# Reshaping an antibody against a small Pseudonocardia protein

Our target is a small secreted protein from Pseudonocardia, or possibly one domain of it. The site is a largely nonpolar surface formed by several helices and their neighbouring loops.

Here is the target: MRTRNSICTFAVLAALAAGCGDAAASEDTVAWTNGVCGALSGFTRAASTGPQVDSANPAASVEGVRSYLGSTSEEVQRSLSALDAVGPSPVEGGDQYVARLEEALQSIRSGFESARAQLATVDTSNPAALATAFPTAVAPLQELQGLPDPTEGLRENDELRTAAEQAPACRDLRSTGTPTG

And here is the starting antibody Fv: VH: QVQLLESGGKLVKPGGSLRLSCAASGFIVSDAEMIWIRQAPGKGLEWISYINDDDGTTIYADSLMGRFTISRDNAKNSLYLQMNSLRTEDTAVYYCARRIDLSKITPDNTDNREHWGQGTLVTVSS VL: DIVMTQSPLSLPVTPGEPASISCRSSQSGGWLPWLANLEWYLQKPGQSPQLLIYLRMLPASGVPDRFSGSGSGTDFTLKISRVEAEDAGVYYCMQNLNKRFTFGGGTKVEIK

A model of the two together, with the target as the first chain:
Amino acid sequence: MRTRNSICTFAVLAALAAGCGDAAASEDTVAWTNGVCGALSGFTRAASTGPQVDSANPAASVEGVRSYLGSTSEEVQRSLSALDAVGPSPVEGGDQYVARLEEALQSIRSGFESARAQLATVDTSNPAALATAFPTAVAPLQELQGLPDPTEGLRENDELRTAAEQAPACRDLRSTGTPTG
Amino acid sequence: QVQLLESGGKLVKPGGSLRLSCAASGFIVSDAEMIWIRQAPGKGLEWISYINDDDGTTIYADSLMGRFTISRDNAKNSLYLQMNSLRTEDTAVYYCARRIDLSKITPDNTDNREHWGQGTLVTVSS
Amino acid sequence: DIVMTQSPLSLPVTPGEPASISCRSSQSGGWLPWLANLEWYLQKPGQSPQLLIYLRMLPASGVPDRFSGSGSGTDFTLKISRVEAEDAGVYYCMQNLNKRFTFGGGTKVEIK
């Protein structure tokens, strides 16, 4: 049993519901926030590993990168569709947060499709051609490193931050790259 | 032929200042991403700073706490590192380097890649 | 910040034998944590570092065919198929994330 701070005005606490602290996020806000984080989960899982490469197998490496870019672009589309389906935010600033996520996902998809198209023309049987074409095809992907962290907007909004702490899908997103959770 | 030549390394006392120079030839410094790296005696490589080829944006390692400044002088085709408030742990060989540019590699000239100078020794000691 | 962990720290090798060096990166958050450019460097005794491998697998200009790179995610490997005397030195992995650069601690390859 948990009690949130702002609803606890009883210093003489009820035994099992006793507590004083910050206000709990509404159930509607938690559900909406969980839906947003859930919309990202397929993409973040697919994107976290990256493509596998091996200089001993250049043709397989290029095709593996192309396949990864294609399948991960499909995860972007699923995330965009899922974000559209979560509906309007019950929280001030929530719709702006989703818009930023959609913009980032659109940028990723655009970069991935461009790189994938350029890699389709790479001659993997010619080492000199590969050494030129492969870096040129993937260089635009480096620009995607500047995109805002997908959880940044949750941390910047007190209501969304509180809701995300209670939303299982958002905890799953936050655990990426953090061994202590 | 691309060459980078660092100079200005010498013995300085803690708290002092020193400016290192990196003279470039065979390419235009302002067309390349440039970095400074250092290596303390018997230790590994440590990145210090970066300057962008497009807008000149600079980025620094957090450990430097604003004590160092990267800059360039296009008329002299040179890169600089201004080091202030020097500490004994700043004792190192300092390298300048031209970063690889993935968007500019061509079949006839793959040497738009990484290039390092020979380094210049800075010793910070009482 | 990203941490790059190399193993082994020291690698004595008989000429003509293979060598393998591992590098593991820590991950930070973000949309595409794997986008960091992974590179391998060799610093021969008394020389400046030189680039061997970039984008995990592509050899730099003039690098012999005996050097190869591979990896995915956070686990990367440099292999030397037949070590030669001139390969002696310290090998570093390095990654570039958002123009912040992190080197591994180095692996000293010694020819026996």

Every structure is computed, and every verdict on binding comes from a predicted score for the interface rather than a measurement. Numbering runs sequentially along each chain.

The light chain makes most of the initial contacts. Its CDR-L1 lies among target F43, Y68, I108 and L144, its CDR-L2 reaches V53, F134 and P135, and its CDR-L3 meets Q145. The heavy chain's CDR-H3 sits near target P135. We compare each design with the best so far, which we call the baseline.

## From target Q145 across to V53 and F134

We begin with light-chain N98S. The asparagine, in CDR-L3, rests against target Q145 and hydrogen-bonds with it, including to its backbone. By the score, this design is inferior, so asparagine stays. Serine preserves the hydrogen bonds but gives up the packing, and a few other light-chain contacts disappear. The shorter side chain probably covers too little of Q145.

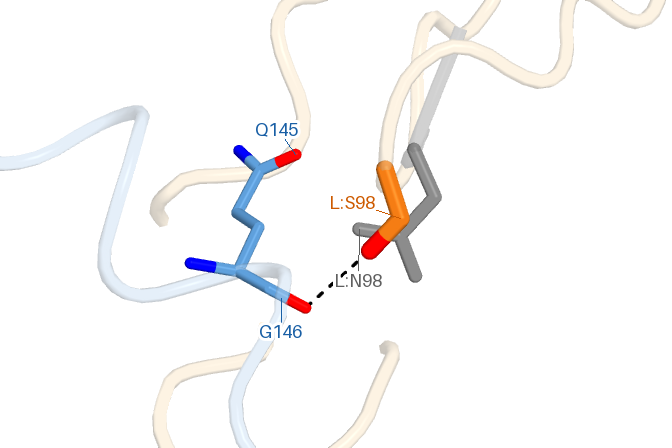
Light-chain N98S beside target Q145 and G146, with the old side chain gray, the new one orange and target residues blue. The close-ups each come from a single predicted structure, whose polar contacts are dashed; only those that persist from model to model count as bonds in the text.

Now take light-chain M57F, in CDR-L2. Methionine lies against target V53, D54, S55, S61 and F134. The swap is superior by the score and becomes the baseline. Phenylalanine keeps all those neighbours and adds a hydrogen bond from its backbone to S55, although light-chain W34 loses its hydrogen bonds elsewhere. A rigid ring may fill this space more snugly than a flexible methionine.

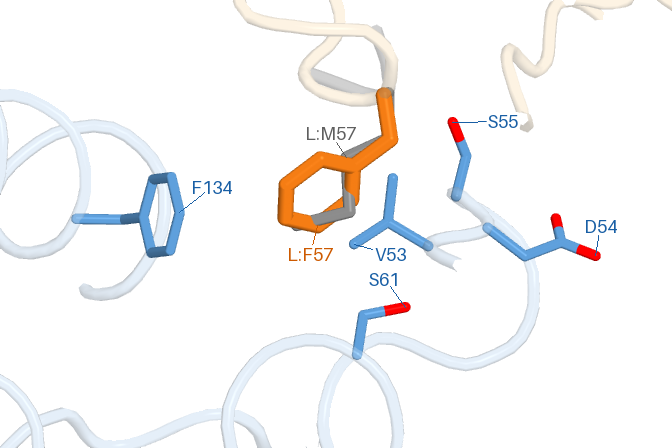
Light-chain M57F among target V53, D54, S55, S61 and F134.

Heavy-chain P107Y changes a CDR-H3 proline that only grazes target T132. The score is about level, and we keep proline. Tyrosine finds no lasting contact with the target, which suggests that its extra bulk has nothing to work against here.

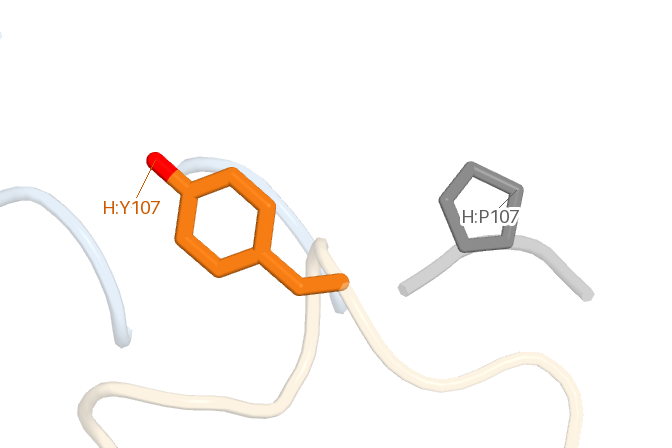
Heavy-chain P107Y, with the old binder overlaid on the new pose and no target residue near enough to draw.

Back in CDR-L2, light-chain L58I replaces a leucine nestled against target L130, F134 and P135. The result is far inferior by the score, and leucine remains. Isoleucine reaches only F134, and heavy-chain L102 also loses P135. These side chains are isomers, so shape is the likely issue: branching next to the backbone seems to leave the patch poorly covered.

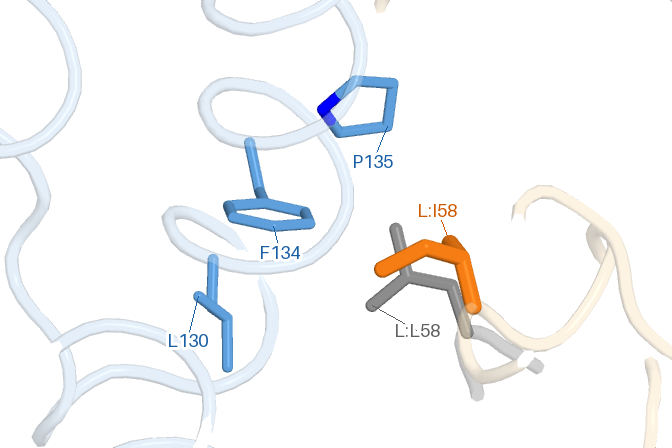
Light-chain L58I with target L130, F134 and P135.

Next door, light-chain F57I replaces the ring that spans target V53 through S55, S61 and F134. This design scores as greatly inferior, so phenylalanine stays. The pose shifts, and isoleucine holds only V53 and F134, without the backbone bond to S55. Both methionine and phenylalanine extend farther, so this position appears to need reach as well as nonpolar character.

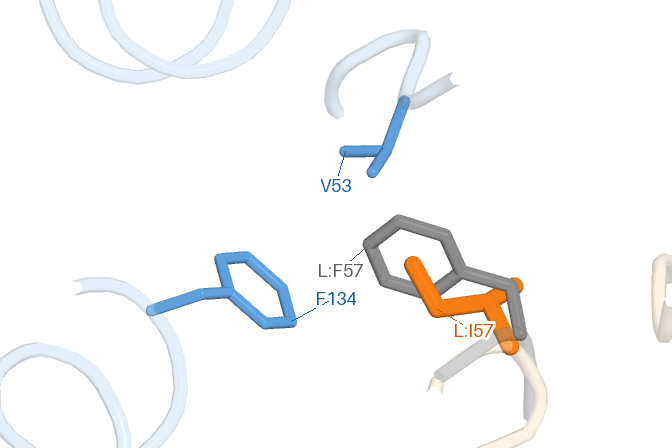
Light-chain F57I beside target V53 and F134, with the old binder overlaid on the new pose.

## Target A139 and the surfaces under CDR-L1 and CDR-L3

Heavy-chain S103M lengthens a CDR-H3 serine that just brushes target A139. The two designs are comparable by the score, and the baseline stands. Methionine does settle against A139 and P140, while light-chain W31 loses target P148. The added contact may be too peripheral to matter.

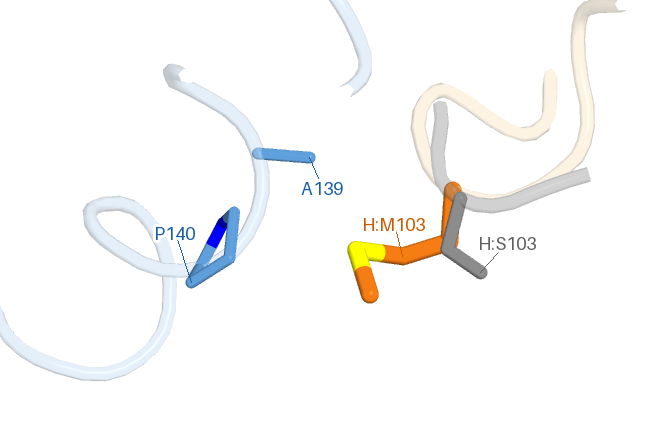
Light contact region of heavy-chain S103M, showing target A139 and P140.

In CDR-L1 we come to light-chain W34M. The tryptophan covers target P51, V65 and Y68. The score hardly moves, and we retain tryptophan. Methionine lets go of V65 but still meets P51 and Y68, and neighbouring light-chain P33 picks up target S48. A long nonpolar side chain apparently does enough here without a ring.

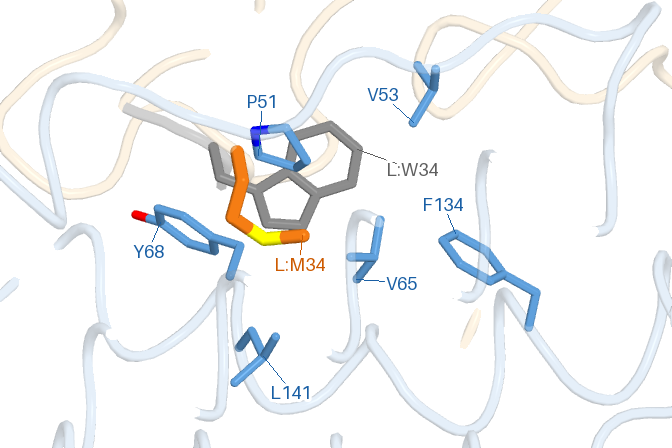
Light-chain W34M with target P51, V53, V65, Y68, F134 and L141.

Light-chain W31H alters the same loop. This tryptophan spreads over target F43, A104, L105, I108 and L147 through P150, and hydrogen-bonds to the backbone of P148. The design comes out roughly equal by the score and is not carried forward. Histidine touches only D149 and P150, so the contacts do not readily explain the tie. Its flat ring may be a partial substitute, perhaps helped by new packing of light-chain P33 and W34 on target S48 and L141.

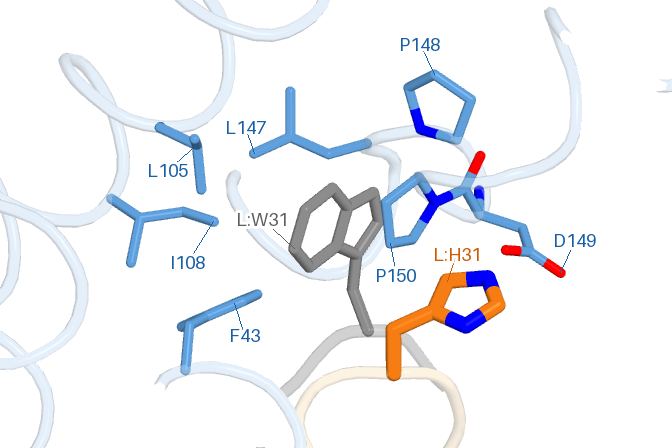
Light-chain W31H with target F43, L105, I108 and L147 through P150.

Moving to CDR-L3, light-chain N96F replaces an asparagine in faint contact with target Q145. By the score, it is neither superior nor inferior, so asparagine stays. The ring merely skims Q142 and Q145. It probably buries too little surface for its nonpolar character to count.

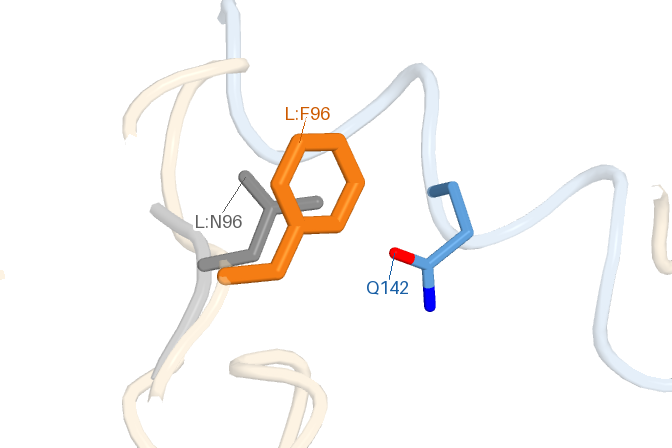
Light-chain N96F near target Q142.

One position along is light-chain L97W, where leucine leans on target Q145. Here we get a design superior by the score, and it takes over as the baseline. Tryptophan leans on the same glutamine, and its broad face may cover that side chain better. That is only a guess, because it gains no new partner, light-chain L35 loses its packing on Q145, and light-chain N98 loses hydrogen bonds to the backbone of target Q145 and G146.

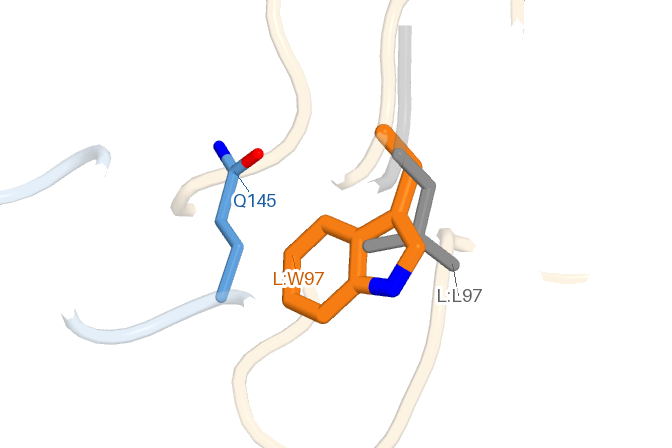
Light-chain L97W against target Q145.

## Around target P135 and P150

With light-chain F57 and W97 in place, consider heavy-chain L102F. This CDR-H3 leucine contacts target P135 and A139. The score is essentially unchanged, and leucine is kept. Phenylalanine retains P135 but loses A139, suggesting that a larger nonpolar group fits here without offering anything more.

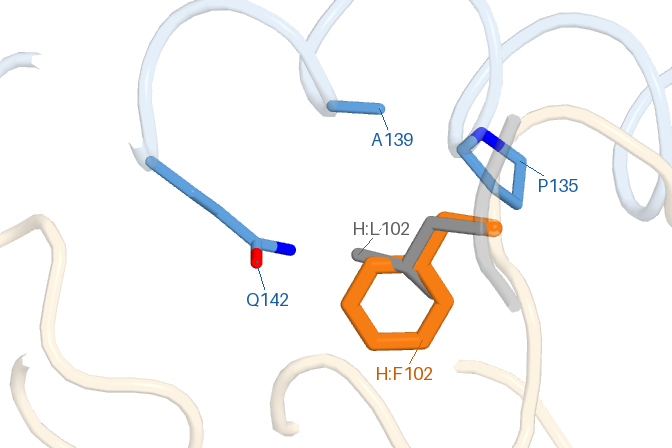
Heavy-chain L102F with target P135, A139 and Q142.

Light-chain L58G removes the side chain that sits on target L130, F134 and P135. This proves inferior by a wide margin in the score, and the baseline holds. Glycine scarcely reaches P135, and heavy-chain L102 again loses that proline. Together with the isoleucine result, this suggests that the patch needs both leucine's bulk and its shape. Glycine may also loosen the loop.

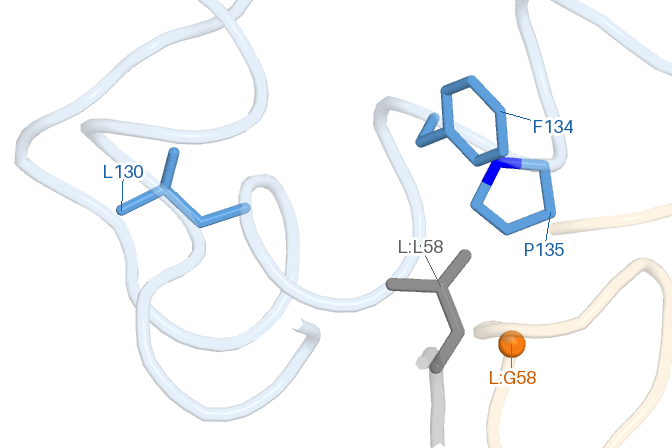
Light-chain L58G with target L130, F134 and P135.

We return to CDR-L1 for light-chain W31V. In the present baseline, tryptophan lies across target F43, A104, I108 and L147 through P150. By the score, the swap is much inferior, so we keep tryptophan. Valine contacts P150 alone. Histidine also shed most of these contacts and yet held level on the earlier baseline, so lost packing cannot be the whole explanation. A flat aromatic ring may suit the target's proline-containing loop in a way that a short, branched side chain does not.

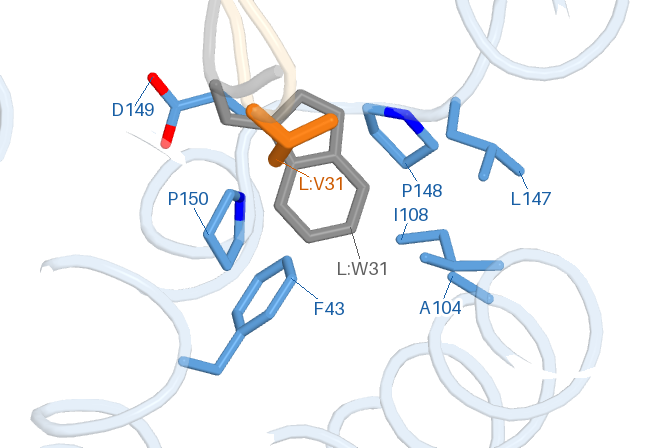
Light-chain W31V with target F43, A104, I108 and L147 through P150.

Light-chain L55N puts an amide in place of a CDR-L2 leucine that meets target F134, P135 and V138. The score marks this design as far inferior, and it is dropped. Asparagine makes a hydrogen bond to Q142 but abandons the nonpolar patch, and heavy-chain L102 comes away from target P135 and A139. A polar bond that must compete with water probably cannot repay that loss.

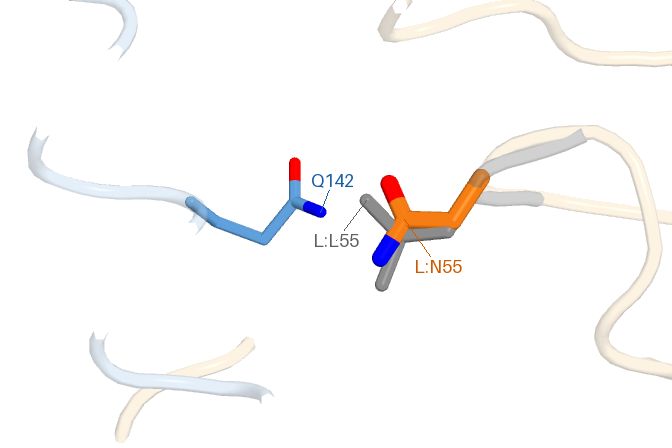
Light-chain L55N beside target Q142, with the old binder overlaid on the new pose.

In CDR-H3, heavy-chain I105S replaces an isoleucine resting on target P135. It is on a par with the baseline by the score, and isoleucine remains. Serine lies against T132 and hydrogen-bonds to its backbone and to T136. With these threonines available, polar contacts seem a fair trade for the lost packing.

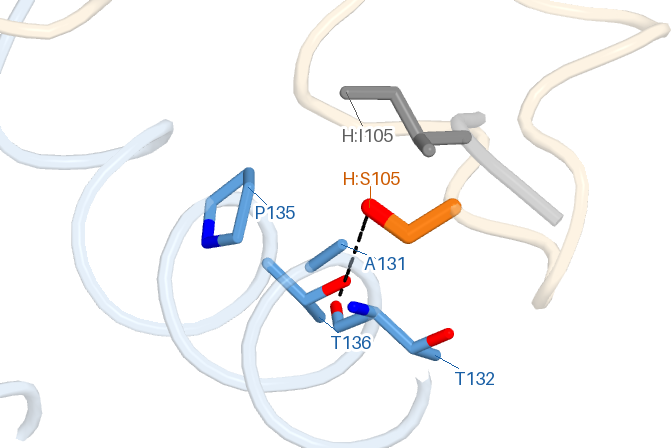
Heavy-chain I105S with target A131, T132, P135 and T136.

Light-chain Y54I changes a framework tyrosine that also touches target P135. The score shows no real difference, and the baseline is unchanged. Isoleucine makes only glancing contact with the proline. Several other binder residues surround P135, which may make this ring dispensable.

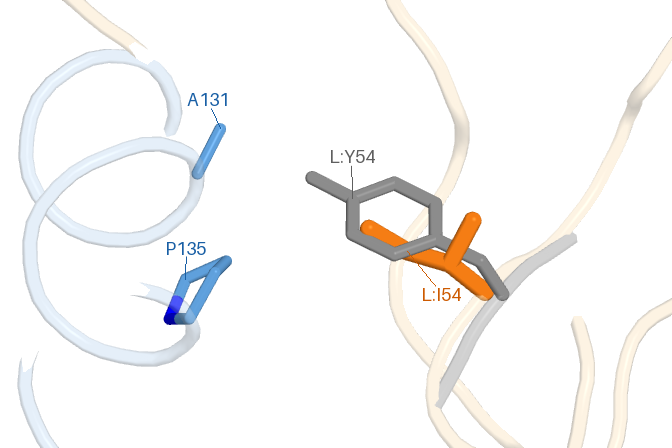
Light-chain Y54I near target A131 and P135.

## The interface as a whole

The best design carries light-chain M57F and L97W. It is far superior to the start by the score, and its interface is predicted with confidence.

Here is its sequence: VH: QVQLLESGGKLVKPGGSLRLSCAASGFIVSDAEMIWIRQAPGKGLEWISYINDDDGTTIYADSLMGRFTISRDNAKNSLYLQMNSLRTEDTAVYYCARRIDLSKITPDNTDNREHWGQGTLVTVSS VL: DIVMTQSPLSLPVTPGEPASISCRSSQSGGWLPWLANLEWYLQKPGQSPQLLIYLRFLPASGVPDRFSGSGSGTDFTLKISRVEAEDAGVYYCMQNWNKRFTFGGGTKVEIK

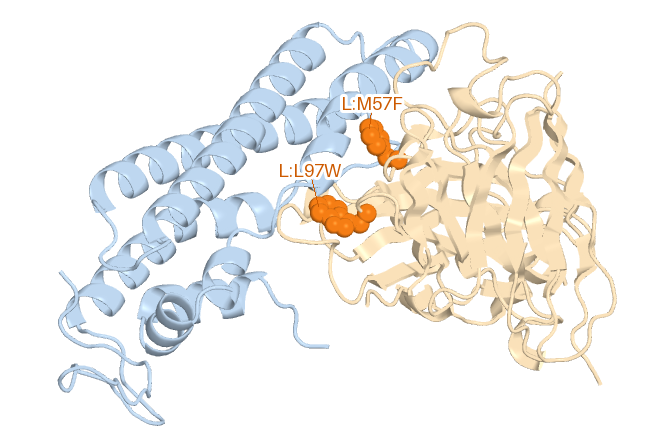
The final complex, with the target pale blue, the binder pale orange and side chains that differ from the start as orange spheres.

So what does this target want? The predictions favor well-fitted nonpolar side chains from CDR-L2 around target F134 and P135: leucine at light-chain 55 and 58, and phenylalanine at 57, reaching across to target V53 through S55. They also favor an aromatic ring at light-chain 31 beside target P150, and tryptophan at light-chain 97 with asparagine at 98 against target Q145. Light-chain L32 and L35 and the framework backbone bonds to target V53 and S55 persist in the final model, though no swap tests them.

Light-chain 34, 54 and 96 and heavy-chain 102, 103, 105 and 107 each tolerate the swap tried, without a gain. For predicted binding, avoid isoleucine at light-chain 57 or 58, glycine at 58, valine at 31 and serine at 98, and avoid trading the nonpolar packing at light-chain 55 for a hydrogen bond.